Designing a minibinder for a fungal retinol dehydrogenase-like protein

How does a small protein cover an oily surface while also satisfying the charges and backbone groups around it? That is the problem at this site, where aromatic rings and methionines lie among polar residues in helices and loops. The target is a Pezizales protein annotated as similar to retinol dehydrogenase 12 (accession Q8BYK4), and the sequence shown may be one domain of it. All structures and outcomes here are computed rather than measured, so read each binding effect as a prediction.

Target sequence: MAPAPEFELSTIPDQSGRVIIVTGGNTGLGKESIAALCKAGGKVYMASRTESKALAAIDDIKKTLPNADLHYLHLDLMSFSSVSAFAKSFLEKESRLDLLMNNAGVMAMPYSRTQEGYEIQFGTNHMGHYLLTKLLLPAIPAGGRIVNLSSFGHNAATSGINISAADHAKQVDQLAAQLESSSTWGRYGIAKLANILHAKELARRYPQITSVSCHPGVIISDLYNAFVGQSRIMGLGVSAVKCFTTPLEKGAFNQLFCATMPVENGGYYVPVGRLAEKAWWHEKPSKYAKDDKLAERLWEWSAEEVKKHGF

Starting binder: MTVDEAIEAVEKRMSENSAKNAQFFADNPEYLKGGTFEEIPSYRKLAEFFSKYIALLGMLLIYKELQ

Backbone model:
Amino acid sequence: MAPAPEFELSTIPDQSGRVIIVTGGNTGLGKESIAALCKAGGKVYMASRTESKALAAIDDIKKTLPNADLHYLHLDLMSFSSVSAFAKSFLEKESRLDLLMNNAGVMAMPYSRTQEGYEIQFGTNHMGHYLLTKLLLPAIPAGGRIVNLSSFGHNAATSGINISAADHAKQVDQLAAQLESSSTWGRYGIAKLANILHAKELARRYPQITSVSCHPGVIISDLYNAFVGQSRIMGLGVSAVKCFTTPLEKGAFNQLFCATMPVENGGYYVPVGRLAEKAWWHEKPSKYAKDDKLAERLWEWSAEEVKKHGF
Amino acid sequence: MTVDEAIEAVEKRMSENSAKNAQFFADNPEYLKGGTFEEIPSYRKLAEFFSKYIALLGMLLIYKELQ
């Protein structure tokens, strides 16, 4: 099922001379991504909330990569003032940004709000990264790259993102009502759909920069037994998808592929390095993820919202 | 079972998980104040369940759309 040669960490081209930001890099796939990029010679900024956890993660990485060019800067995506302070601090230290990996995210959050009043999954996963990217764009040269992490769960945004009203104030009310009435997974899906649409619109507006979205893969083996005895069609569907699940040790491979290998600008990628539009039926993006008009409306809506807060 | 029945079954399990999540955050209200909750084992179990079921739900929704 791989349309190209298998991706290995050793496949990553030399990253010497590249300045890199990874959000949420103190644990999980962000940390694995940082380690691989540092091993390839990149200068990496770990952007996360908790300094003590970040410094511990840096110490762990340096146990095997003692010469890693790895730095910490505080970032809380739930706060526009924190995002602004991060961008200012970064730009005081660096004149260029070659790779922005928008990896951080929250999931399974009950309804609550960020400091700016946005629903917390949408506010953190989309609005925080939107503002971060906006503030860093002037430092991203031609040939620079932005990678947005999304999820297979973006499909849970079954009505897309409700911003169809004629004026912005009504769009604000429309989206607020949608998020307030949505389940926990519906809100997560909306935020992760927004991550795809943001990369799509970045590609249209900044064609000199390569912007893509991707997800790390699916583990569905635990659910197989629940459905196999219920339906022959469901059993066959689950069995087919099971063959394409991402092993835990390869969890960061797709985002590393997207960060370092040739990709189509504006594309949404499934593990590893495969355009979702050309992948198997169960891997295809939702119709909303392909909606160029929705991507444009979300960008304009987000721009007006950050403008209200002085950005 | 139909795809709609499968979706409903998955959504039922996710609703049960969401109720446990809401209780977790009621017991740990500092998360909006910069508290660290991501490493607490009970949160990790809930988030892991969420990750698995959101993936299955996504697959079922795509399957339904293609019918």

The 67-residue binder meets the target with two helices and the loop between them. Each trial alters the running best, initially the starting binder, and is compared with it.

1. Binder loop residue E39 forms a salt bridge with target K53. Does the binder bind better with E39Q? Prediction: No, far worse. The variant has no reliable bound arrangement. Glutamine keeps roughly the shape of glutamate but lacks its charge, which suggests that the charge matters. E39 stays.

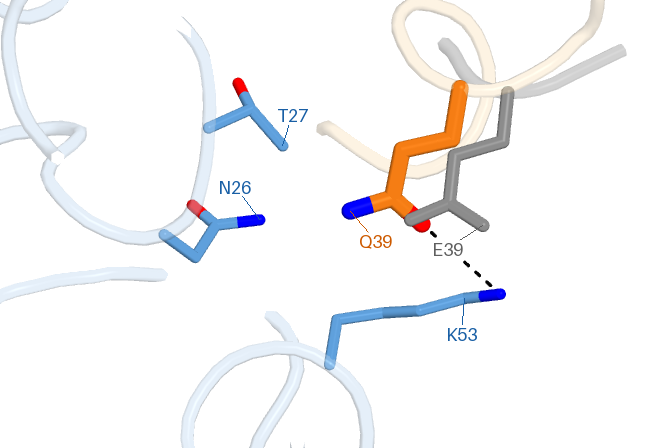
E39Q near target N26, T27 and K53, with the old side chain gray, the new one orange and target residues blue. Only one of the repeated predictions is pictured each time, with dashes for its possible hydrogen bonds; the description keeps to bonds found in a majority of the models.

2. S15, in the binder's first helix, only grazes target W185. How does S15M rate as a modification to binding? Prediction: Very harmful, most likely. The binder can no longer be placed with confidence. Methionine may be too long for the space beside the tryptophan, and S15 is retained.

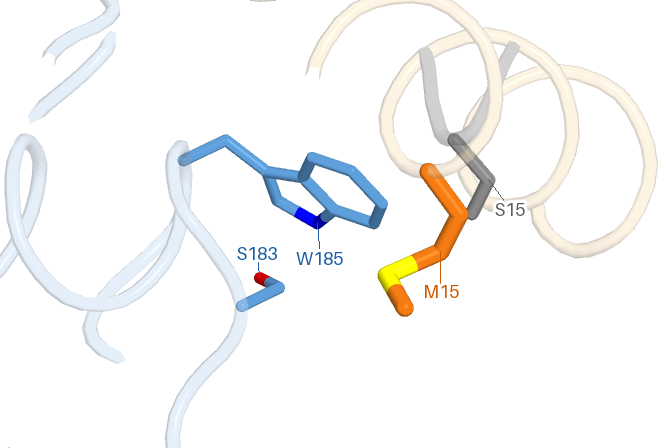
S15M overlaid on the earlier design's pose, beside target S183 and W185.

3. In the binder, first-helix S18 hydrogen-bonds to target T184, and second-helix I62 rests against target F152, N155, W281 and H282. If the binder carried S18D and I62V, would binding get stronger? Prediction: Yes, it would get stronger. D18 keeps the hydrogen bond and also nestles against T184, while V62 keeps the old partners except F152. Elsewhere, binder M1, F37 and A47 gain contacts, and binder K52 loses its salt bridge to target D222. A better overall fit may explain the gain, but neither replacement can be credited alone. Both carry forward.

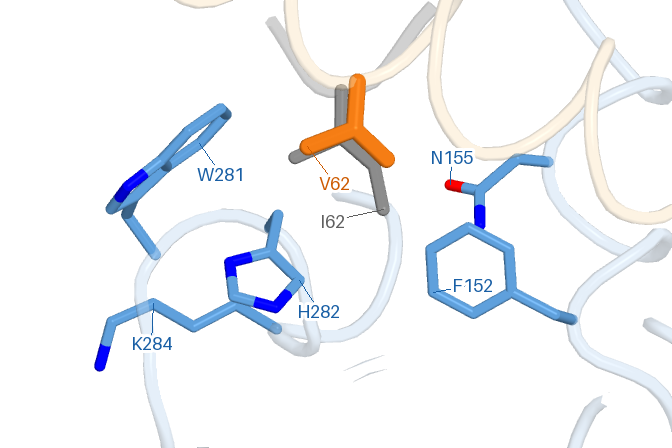
I62V among target F152, N155, W281 and H282.

4. L60, in the binder's second helix, lies against target M234. Is L60I favourable or unfavourable for binding? Prediction: Strongly unfavourable. No dependable complex emerges. Isoleucine is the same size as leucine but branches nearer the backbone, which may suit this helix or its packing poorly. L60 stays.

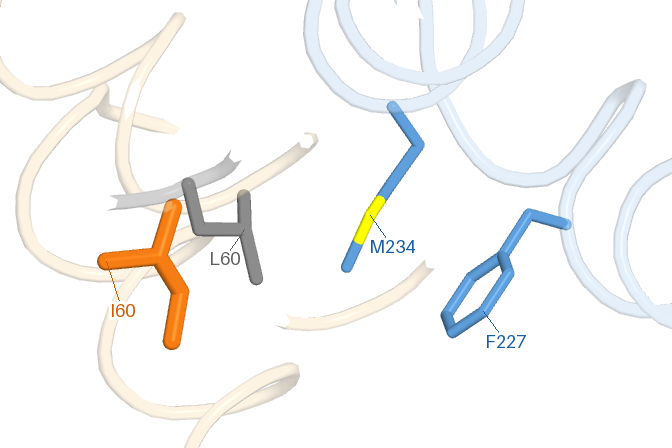
L60I beside target F227 and M234.

5. Binder S15 brushes target W185, and binder V62 touches target N155, W281 and H282. Would S15E with V62I be a step backward? Prediction: Yes, binding worsens. E15 now leans on W185, I62 has the same partners as valine, and binder Y53 and M59 gain contacts. These contacts do not explain the decline, and the two effects cannot be separated. Neither replacement is kept.

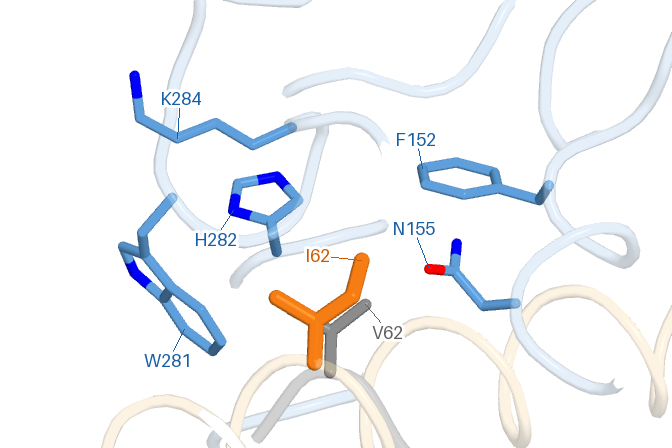
V62I among target F152, N155, W281 and H282.

6. A55, in the binder's second helix, touches target V218. Would one anticipate the A55N variant to bind less well than the running best? Prediction: No; one would anticipate better binding. N55 still touches V218, while binder A6 gains contact with target I233, and binder A9 and V10 with target F227. Asparagine shows no new hydrogen bond to the target, so the benefit may come from filling space and seating the first helix better. A55N joins the running best.

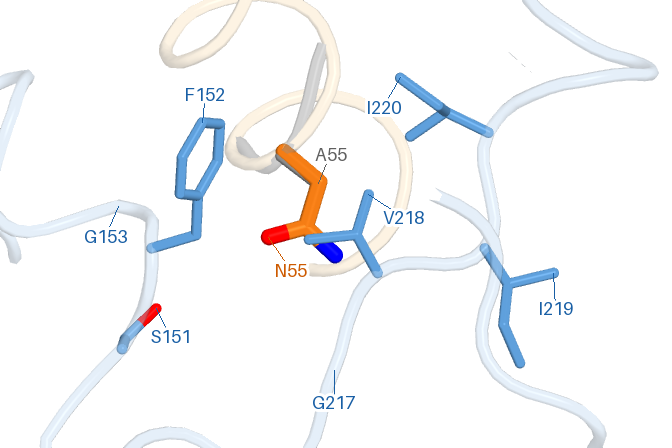
A55N near target F152, G153, V218 and I220.

7. M14, in the binder's first helix, rests on target W185. Does the binder bind better with M14Q? Prediction: No, much worse. Its position on the target becomes uncertain. Glutamine has a similar reach, but its polar amide is probably a poor substitute for a sulfur-containing, nonpolar chain against an aromatic ring. M14 remains.

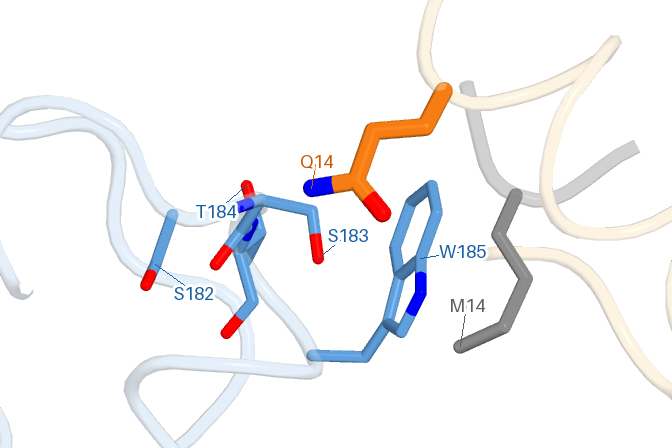
M14Q overlaid on the earlier design's pose, near target T184 and W185.

8. Binder F25, in the first helix, covers target M109 and P110, and binder A47, in the second, meets target M107. How do F25M and A47F together rate for binding? Prediction: Very harmful, most likely. Both new side chains keep those partners, but binder L32 loses target P110 and S112, and binder S15 loses target W185. Removing one ring may loosen the fit, or adding the other may crowd it. Both replacements are dropped.

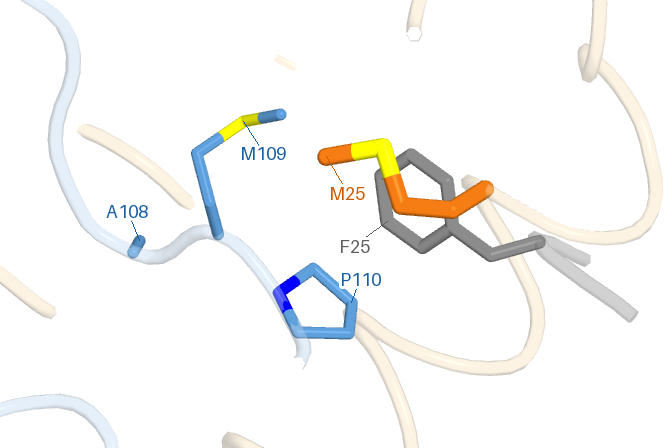
F25M beside target A108, M109 and P110.

9. Binder loop residue L32 sits against target P110 and S112, while binder L60 now only skims target I233. With L32Q and L60V, would binding get stronger? Prediction: No, it would weaken sharply instead. There is no trustworthy complex to inspect. Glutamine may spoil a nonpolar contact, and valine branches near the backbone like the isoleucine of trial 4, so either could be responsible. Both leucines stay.

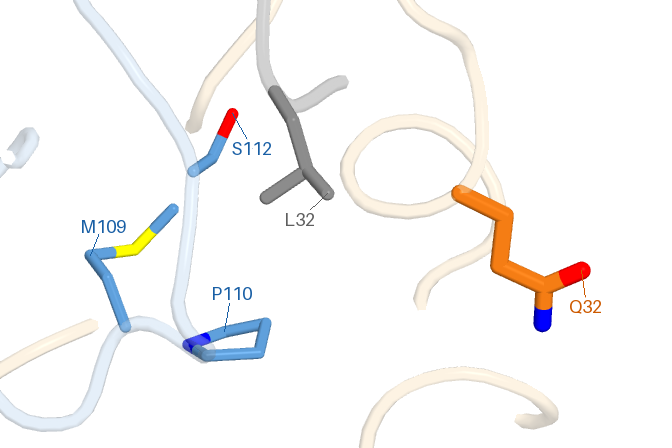
L32Q overlaid on the earlier design's pose, near target M109, P110 and S112.

10. Y43, in the binder's second helix, hydrogen-bonds to the backbone of target M107 and lies against target M109. Is Y43Q favourable or unfavourable for binding? Prediction: Unfavourable. Q43 makes no lasting contact with the target, and other contacts are both gained and lost. The rigid ring probably holds the hydroxyl where a shorter, flexible glutamine cannot reach. Y43 is retained.

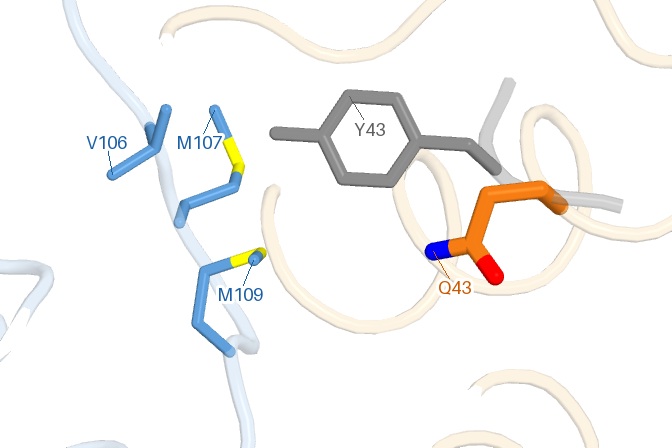
Y43Q beside target V106, M107 and M109.

11. G58, in the binder's second helix, makes only faint contact with target F152 and N155. Would G58S be a step backward? Prediction: No, a step forward. S58 fits against F152 and hydrogen-bonds to its backbone, although binder M1, S15 and E39 lose contacts elsewhere. Serine plausibly fills a small gap with a useful polar group, and may steady the helix compared with glycine. G58S carries forward.

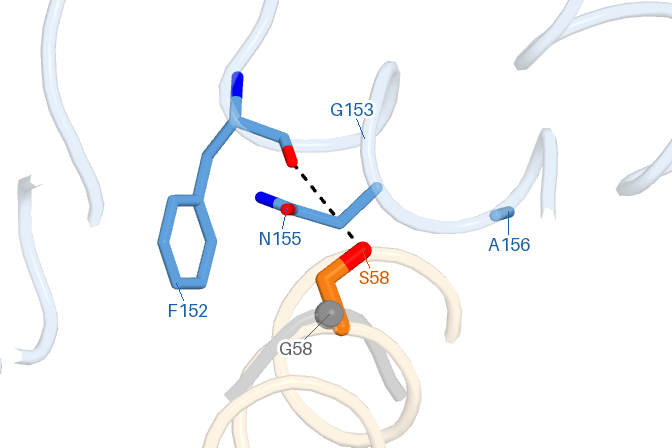
G58S among target F152, G153, N155 and A156.

12. L66, near the end of the binder's second helix, touches target W281. Would one anticipate the L66A variant to bind less well than the running best? Prediction: No, comparable binding is anticipated. A66 still reaches W281, with mixed gains and losses elsewhere, so leucine's extra bulk appears to add little. The running best keeps L66.

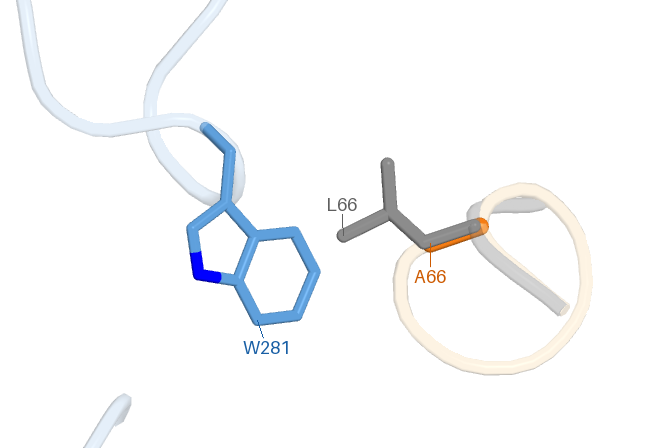
L66A beside target W281.

13. Y63, in the binder's second helix, contacts target M234, L236 and W281 and hydrogen-bonds to the M234 backbone. Does the binder bind better with Y63F? Prediction: No, far worse. No convincing bound arrangement is found. Phenylalanine lacks only the hydroxyl, which points to that hydrogen bond as a likely anchor. Y63 stays.

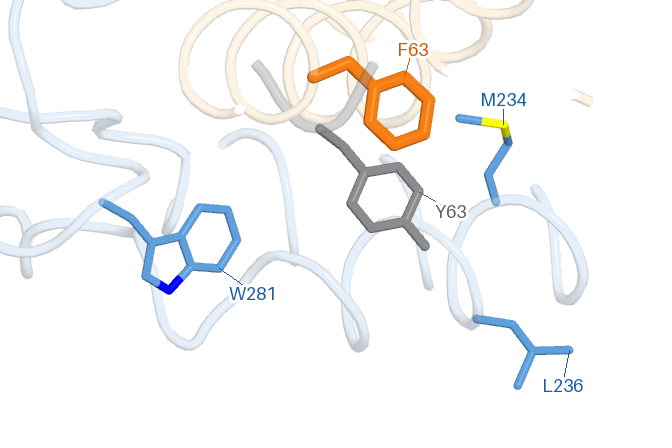
Y63F among target M234, L236 and W281.

14. Binder loop residue F37 nestles among target M78, V106 and M109. How does F37L rate as a modification to binding? Prediction: Very harmful, most likely. The binder shifts on the target, and L37 merely grazes target C243. Binder E11 and G34 lose their hydrogen bonds to target W185 and R49, respectively, and binder L46 leaves target A108. The broad ring seems to hold the loop in a way leucine cannot. F37 remains.

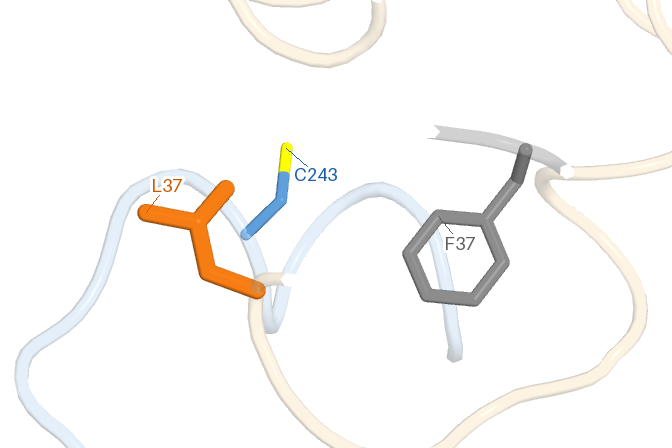
F37L near target C243, with the old binder overlaid on the new pose.

The overall best is the variant from trial 11, carrying S18D, A55N, G58S and I62V. It is predicted to bind far better than the start, and its interface is modelled with confidence.

Final binder: MTVDEAIEAVEKRMSENDAKNAQFFADNPEYLKGGTFEEIPSYRKLAEFFSKYINLLSMLLVYKELQ

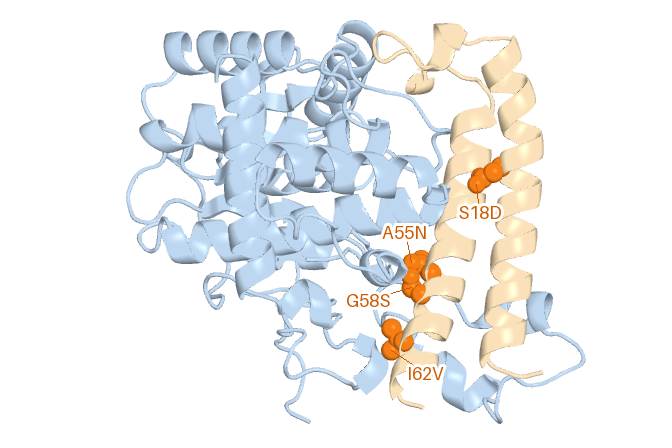
The whole final complex, with the target pale blue, the binder pale orange and side chains that differ from the start as orange spheres.

What does this target want from a binder? The predictions favour nonpolar packing secured by well-placed polar groups. On the binder, that means an aromatic F37 against target M78, V106 and M109, a nonpolar M14 on target W185, and tyrosines at 43 and 63 whose hydroxyls reach the target backbone. They also favour a negative charge at binder 39, which pairs with target K53 at the start and R49 in the final model. Binder F50, I54 and L56 supply broad nonpolar contact, though no trial tests them.

The predictions further favour modest polar side chains, N55 and S58, where the binder's second helix passes target V218 and F152, along with binder D18 and V62 as a pair. Binder position 66 tolerates alanine. They weigh against methionine at binder 15, branching near the backbone at 60, and the combination of F25M with A47F. They also caution against trusting a replacement because it looks conservative: removing a charge or a hydroxyl can be enough to unsettle the modelled complex.